# Fitting a nanobody to a ribbon-helix-helix protein

How can a nanobody grip a surface that mixes charged side chains, greasy ones and bare backbone? The target, a ribbon-helix-helix domain-containing protein, poses this problem where a short loop runs between helices.

Target sequence: MSEAPRKHSLTLGGHRTSVSLEDAFWTGFKELAAARGLGLNEAAREIDAARDPGTGLATAIRLAVLRHYRDR

Starting nanobody: EVQLVESGGGLVQPGGSLRLSCAASGSISRILTMAWYRQAPGKGRELVAGIFSDDDTVYADSVKGRFTISRDNAKNTLYLQMNSLRPEDTAVYYCAFGIRNEELKRLIQYWGQGTLVTVSS

Here is the predicted structure of the unmutated complex.
């Protein structure tokens, strides 16, 4: 069984939202944000703005994390 | 304009310790992210550790348990305590601050010039 996702709070466009992400993906997201020189909300905002219609924010973050590690 | 100056690098034997410092000066507004990167000869630059405005941290797997990132908000200074150093930690270490300019509504990333850490017998 994979590790259960945990809720993480983010602020996008002045509104609080939450994403449920597994610890490995949350850690990867933090690495991605730091590597880009972004705060966590700023990194989430960029991912949110670039995601395909119909793709949930948590899924978009997981995909961004996967691409980050694949492309390093 | 913001300037970052690293210090604390040097030659140390395997198993030793060093403490790096990165002091920011200039027109410093809101700091969102502070991080240490390193670049070994012939390799790409990699993230070592980052600290966010809420003091949450992230570490590369290769340094977890050995390195500690911290900061002194009053002095706009970032630190990296490096313990149990290994030859593979040899690199030029750079600090970087992500700073938000509220008037321009832009994030600007500033970099130091780097400090050399050599871990060798």
């Amino acid at each position: 069984m994979s590790e259960a996702p945990r809720k993480h709070s983010l602020t996008l466009g002045g509104h609080r939202t939450s994403v449920s992400l597994e610890d490995a993906f949350w850690t990867g997201f933090k690495e991605l944000a730091a590597a880009r020189g972004l705060g966590l909300n700023e990194a989430a905002r960029e991912i949110d703005a670039a995601r395909d219609p119909g793709t949930g924010l948590a899924t978009a973050i997981r995909l961004a994390v996967l691409r980050h590690y694949r492309d390093r | 304009e913001v300037q970052l100056v690293e210090s604390g690098g040097g030659l140390v034997q395997p198993g030793g310790s060093l403490r790096l410092s990165c002091a920011a000066s200039g027109s410093i507004s809101r700091i969102l992210t502070m991080a240490w990167y390193r670049q070994a000869p012939g390799k790409g630059r990699e993230l070592v550790a980052g600290i966010f405005s809420d003091d949450d941290t992230v570490y590369a797997d290769s340094v977890k348990g050995r390195f500690t990132i911290s900061r002194d908000n009053a002095k706009n200074t970032l630190y990296l305590q490096m313990n149990s150093l290994r030859p593979e930690d040899t690199a030029v270490y750079y600090c970087a601050f992500g700073i938000r300019n509220e008037e321009l509504k832009r994030l600007i990333q500033y970099w130091g010039q780097g400090t050399l850490v050599t871990v060798s017998s």

All structures and effects on binding here come from a predictive model, with nothing measured. Residues are numbered sequentially along each chain, without an antibody numbering scheme. Each change is made to the working design, the best so far, and judged against it.

## CDR1 and the target's loop

Q: Binder T33 rests against target A34 and hydrogen-bonds to the backbone of target L38 and G39. What follows from T to S at position 33?

A: The design is more likely to bind, by the model, and becomes the working design. Serine keeps only the bond to L38, and elsewhere binder D61 no longer sits near the like charge of target E31. Relief of that repulsion, or an easier fit without threonine's methyl group, may explain the gain.

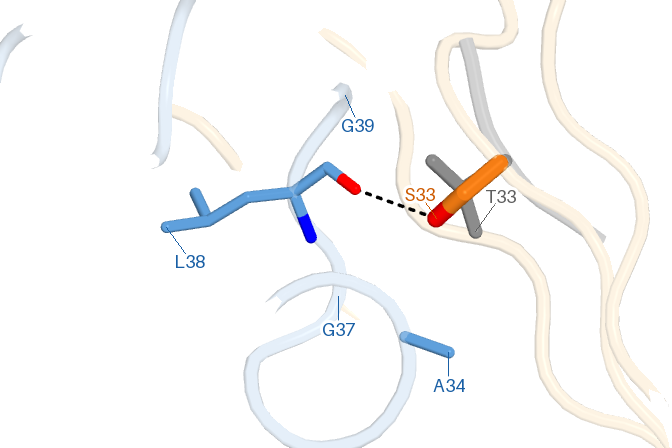
T to S at position 33 beside target A34 and G37 to G39, with the old side chain gray, the new one orange and target residues blue. In every panel, a dashed line is a polar contact in that particular model; some don't hold up in repeat predictions, and the text doesn't count them.

Q: Binder S33 hydrogen-bonds to the backbone of target L38. How does S to E at position 33 fare?

A: It is far inferior by the score. The model cannot place the binder reliably, so there are no new contacts to read. Glutamate is probably too long, and its charge would be poorly matched by backbone carbonyls.

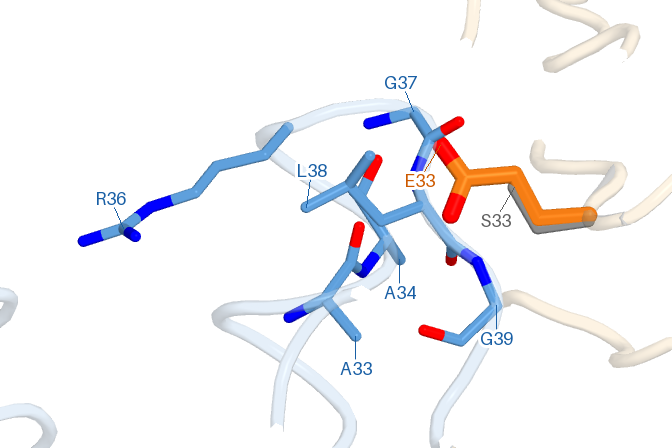
S to E at position 33, overlaid on the earlier pose, with target A33, A34 and R36 to G39.

## CDR3 near the target's G37

Q: Binder G98 only grazes target G37. What does G to Y at position 98 do?

A: The model rates this design far less likely to bind and finds no dependable arrangement for the pair. A ring may simply not fit where glycine lets the chains approach.

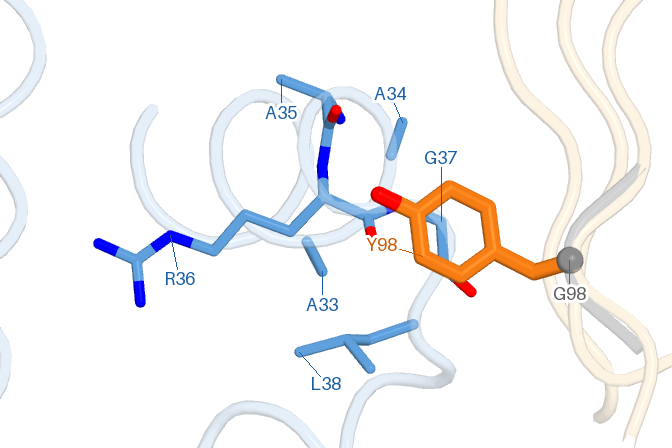
G to Y at position 98, overlaid on the earlier pose, with target A33 to L38.

Q: Binder Q109 lies against target G37. What about Q to H at position 109?

A: The score is about level, and glutamine stays. Histidine touches the same glycine, which suggests that either polar side chain can supply this contact.

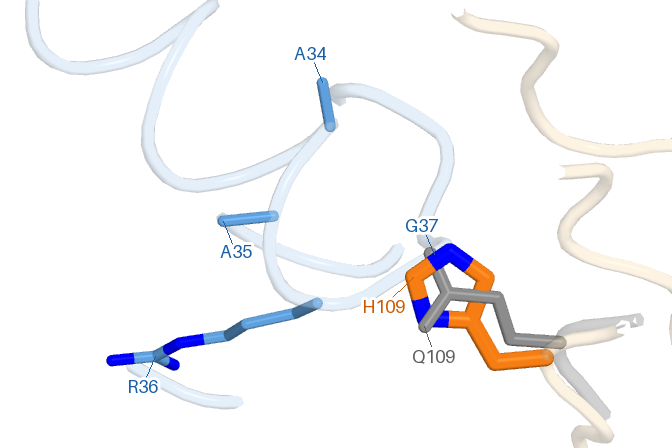
Q to H at position 109, with target A34 to G37.

Q: Binder G98 still just brushes target G37. How does G to I at position 98 compare?

A: By the score it is far inferior, and its placement is uncertain. Isoleucine branches right beside the backbone, so it could crowd the site or disfavor a conformation that glycine allows.

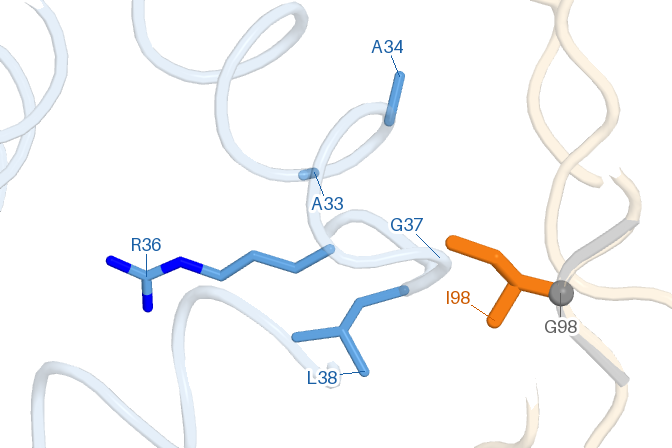
G to I at position 98, overlaid on the earlier pose, with target A33, A34 and R36 to L38.

## CDR2 and the target's K30

Q: Binder D56 forms a salt bridge with target K30. What comes of D to Y at position 56?

A: Binding is far less likely, by the model, which settles on no trustworthy complex. Tyrosine cannot offer the lysine a negative charge, and that loss is a plausible cause.

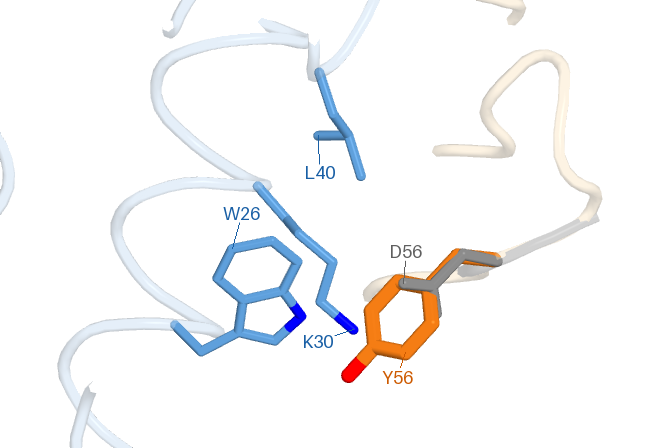
D to Y at position 56, overlaid on the earlier pose, with target W26, K30 and L40.

## Around the target's G37 and L38

Q: Binder S33 has its hydrogen bond to the backbone of target L38. What happens with S to G at position 33?

A: The design is far inferior by the score, with no reliable docking. Smallness alone is evidently not enough here. Glycine removes the hydroxyl and may also loosen CDR1.

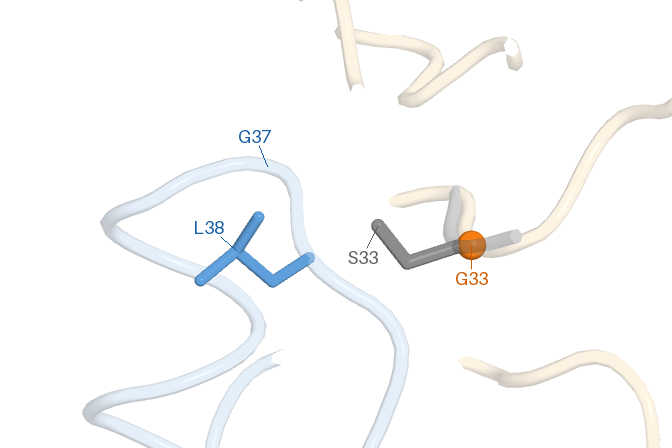
S to G at position 33, overlaid on the earlier pose, with target G37 and L38.

Q: Binder G98 makes only glancing contact with target G37. What is the effect of G to N at position 98?

A: The model makes it far less likely to bind. Asparagine does press against G37, and binder F52 gains contact with target G39. However, binder L107 leaves target L38, binder Q109 leaves G37, and binder D61 is again near target E31. With aromatic, aliphatic and polar replacements all costly, the likely explanation is that this position has little room for a side chain.

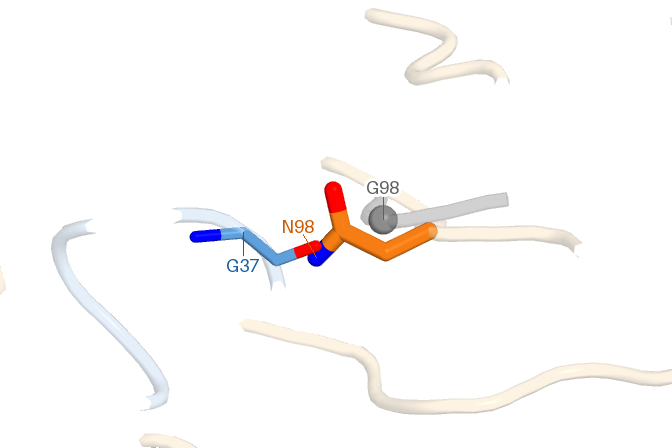
G to N at position 98, with target G37.

## CDR2 along the target's helix

Q: Binder D56 pairs with the charge of target K30. Where does D to E at position 56 lead?

A: This design is superior by the score and becomes the working design. Glutamate keeps the salt bridge, lies against target K30 and L40, and hydrogen-bonds to target W26. One extra methylene seems to supply the reach for these contacts while preserving the charge.

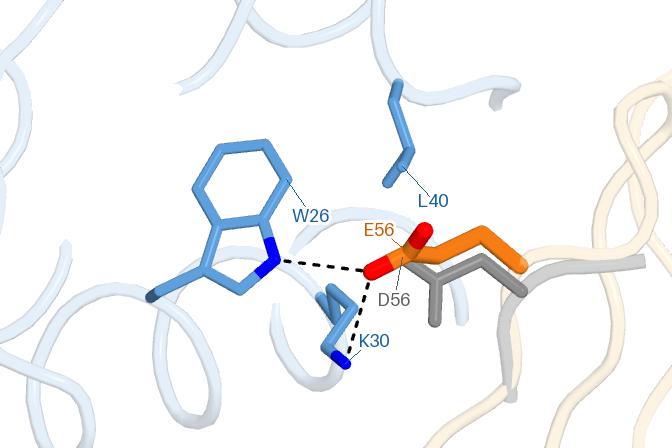
D to E at position 56, with target W26, K30 and L40.

Q: Binder F52 nestles among target K30, A33, A34, G39 and L40. How does F to W at position 52 turn out?

A: It is far less likely to bind, by the model, and no convincing placement emerges. The larger indole probably overfills a hollow that suits a phenyl ring.

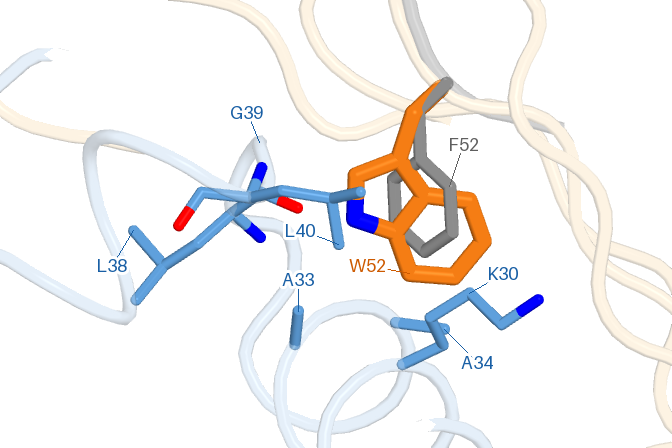
F to W at position 52, overlaid on the earlier pose, with target K30, A33, A34 and L38 to L40.

Q: Binder F52 fills that same hollow between the target's helix and loop. What does F to M at position 52 bring?

A: The result is far inferior by the score. Methionine still touches target A33, A34 and L40, and forms a backbone-to-backbone hydrogen bond with L40, but loses K30 and G39. Together with tryptophan, this suggests that shape matters here as well as hydrophobicity.

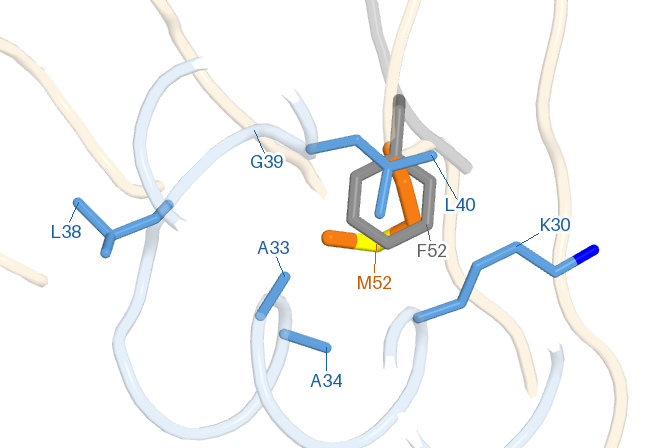
F to M at position 52, with target K30, A33, A34 and L38 to L40.

## Side chains of CDR1 and CDR2

Q: In the current working design, binder S33 only skims target G37 and L38. What follows from S to Y at position 33?

A: By the model, the design is far less likely to bind. The nanobody docks differently, with tyrosine against target F25 and L66. The ring presumably cannot fit beside the loop, where serine and threonine both can.

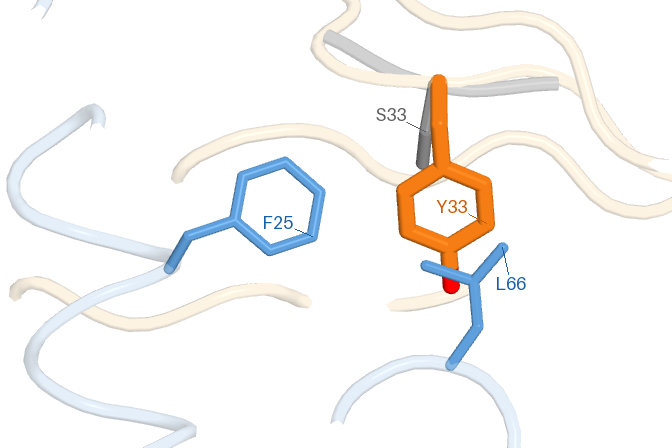
S to Y at position 33, with the old binder overlaid on the variant's pose, beside target F25 and L66.

Q: Binder V58 leans on target K30. How does V to W at position 58 fare?

A: It is inferior by the score. The binder again shifts to another arrangement, in which tryptophan hydrogen-bonds to target D52 and touches target L63. The original site may lack space for so large a group.

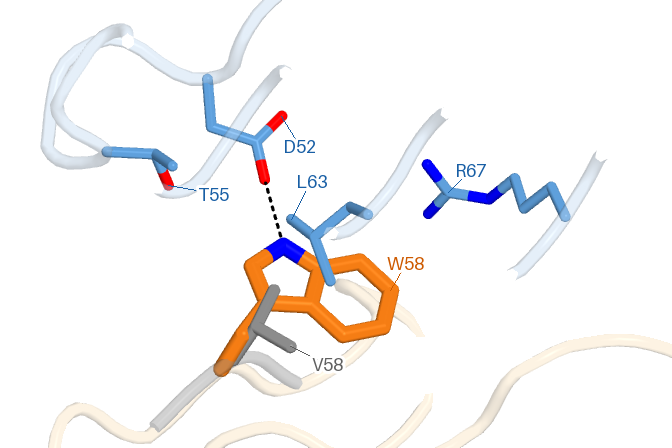
V to W at position 58, with the old binder overlaid on the variant's pose, beside target D52, T55, L63 and R67.

## CDR3 and the target's L38

Q: Binder L107 contacts target G37 and L38. What does L to P at position 107 do?

A: The model finds this design more likely to bind, and it becomes the working design. Proline touches only L38, so the contacts do not explain the gain. Its ring may stiffen CDR3 in a useful shape.

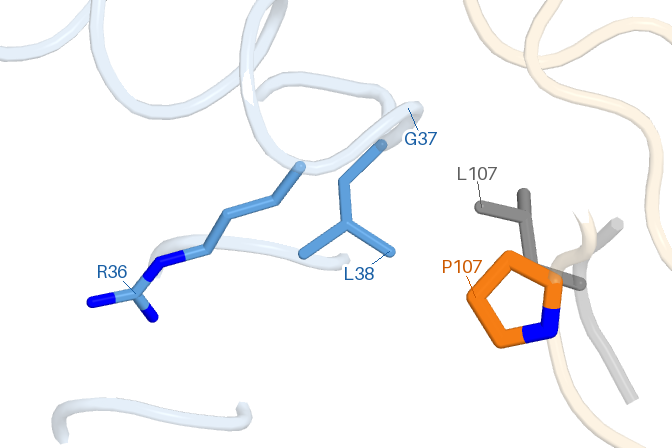
L to P at position 107, with target R36, G37 and L38.

Q: Binder P107 sits against target L38. What about P to W at position 107?

A: By the score, this design is inferior. Tryptophan keeps L38 and also reaches target E42. The added contact apparently does not repay the loss of proline's compact, rigid ring.

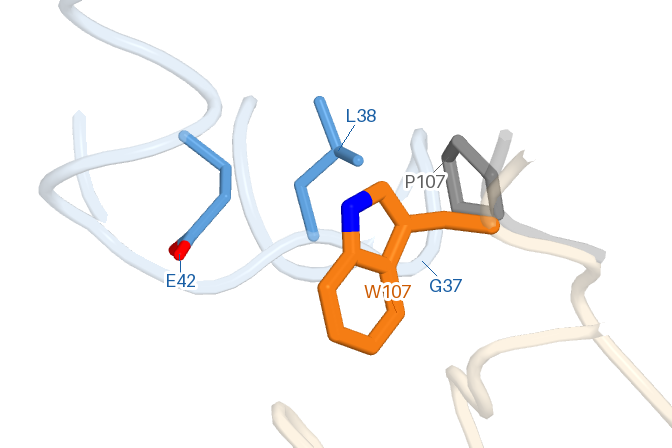
P to W at position 107, with target G37, L38 and E42.

## Beside the target's L40 and E42

Q: Binder E56 bridges to target K30, lies against K30 and L40, and hydrogen-bonds to target W26. What comes of E to F at position 56?

A: Binding becomes far less likely, by the model. Phenylalanine retains only the L40 contact, and binder Y37 loses its hydrogen bond to the backbone of target A35. As with tyrosine, a ring seems a poor substitute for the carboxylate.

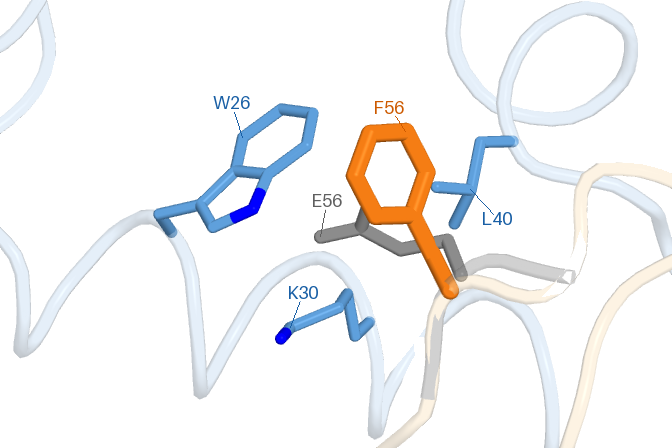
E to F at position 56, with target W26, K30 and L40.

Q: Binder L32 rests on target L38 and E42. What is the effect of L to N at position 32?

A: The design is inferior by the score. Asparagine keeps L38 and hydrogen-bonds to the backbone of target G37, but leaves E42. Binder S33 loses its bond to L38, and binder Q109 its contact with G37. The new polar bond probably costs more in packing than it returns.

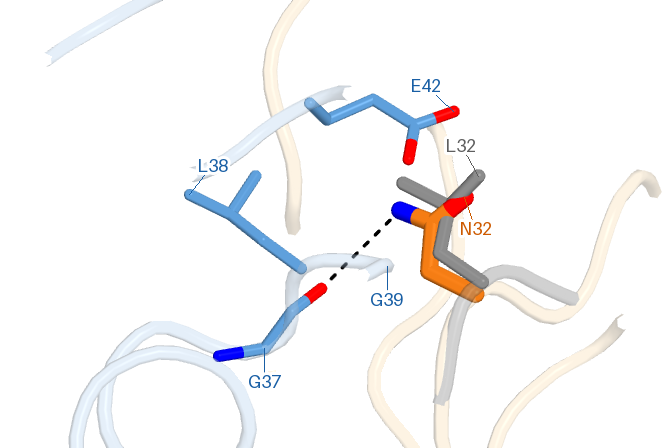
L to N at position 32, with target G37 to G39 and E42.

## What this target wants from a binder

The best design carries T to S at position 33, D to E at position 56 and L to P at position 107. It is far superior to the start by the score, and its interface is predicted with confidence.

Final nanobody: EVQLVESGGGLVQPGGSLRLSCAASGSISRILSMAWYRQAPGKGRELVAGIFSDDETVYADSVKGRFTISRDNAKNTLYLQMNSLRPEDTAVYYCAFGIRNEELKRPIQYWGQGTLVTVSS

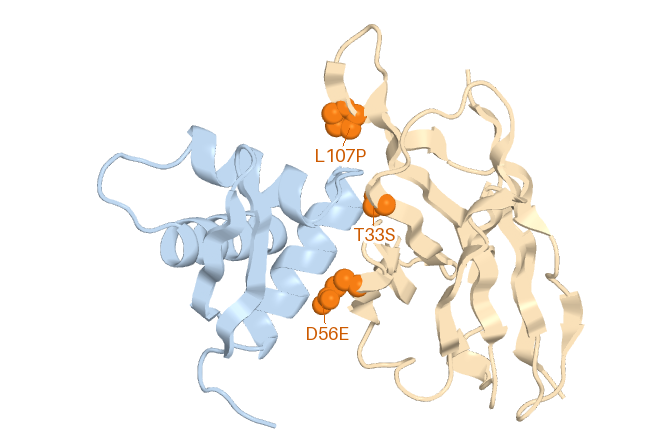
The whole final complex, with the target pale blue, the binder pale orange and side chains that differ from the start as orange spheres.

Along the target's helix, the predictions favor phenylalanine at binder position 52, against target K30, A33, A34 and L40. They favor an acid at binder position 56, preferably glutamate, which reaches both target K30 and W26. Binder V58 and the backbone of binder T57 also engage K30.

At the target's loop, they favor a small hydroxyl at binder position 33 and glycine at 98, with leucine at 32 and proline at 107 against target L38. Binder position 109 accepts glutamine or histidine, and in the final model its glutamine hydrogen-bonds to the backbone of target A34.

Three further contacts appear in that model but are untested: binder R30 forms a salt bridge with target E42, binder Y37 hydrogen-bonds to the backbone of target A35, and binder L47 touches target E31.

The predictions argue against added bulk at binder positions 33, 52, 58, 98 and 107, and against giving up the hydroxyl at 33, the phenyl ring at 52, the charge at 56 or the hydrophobic side chain at 32.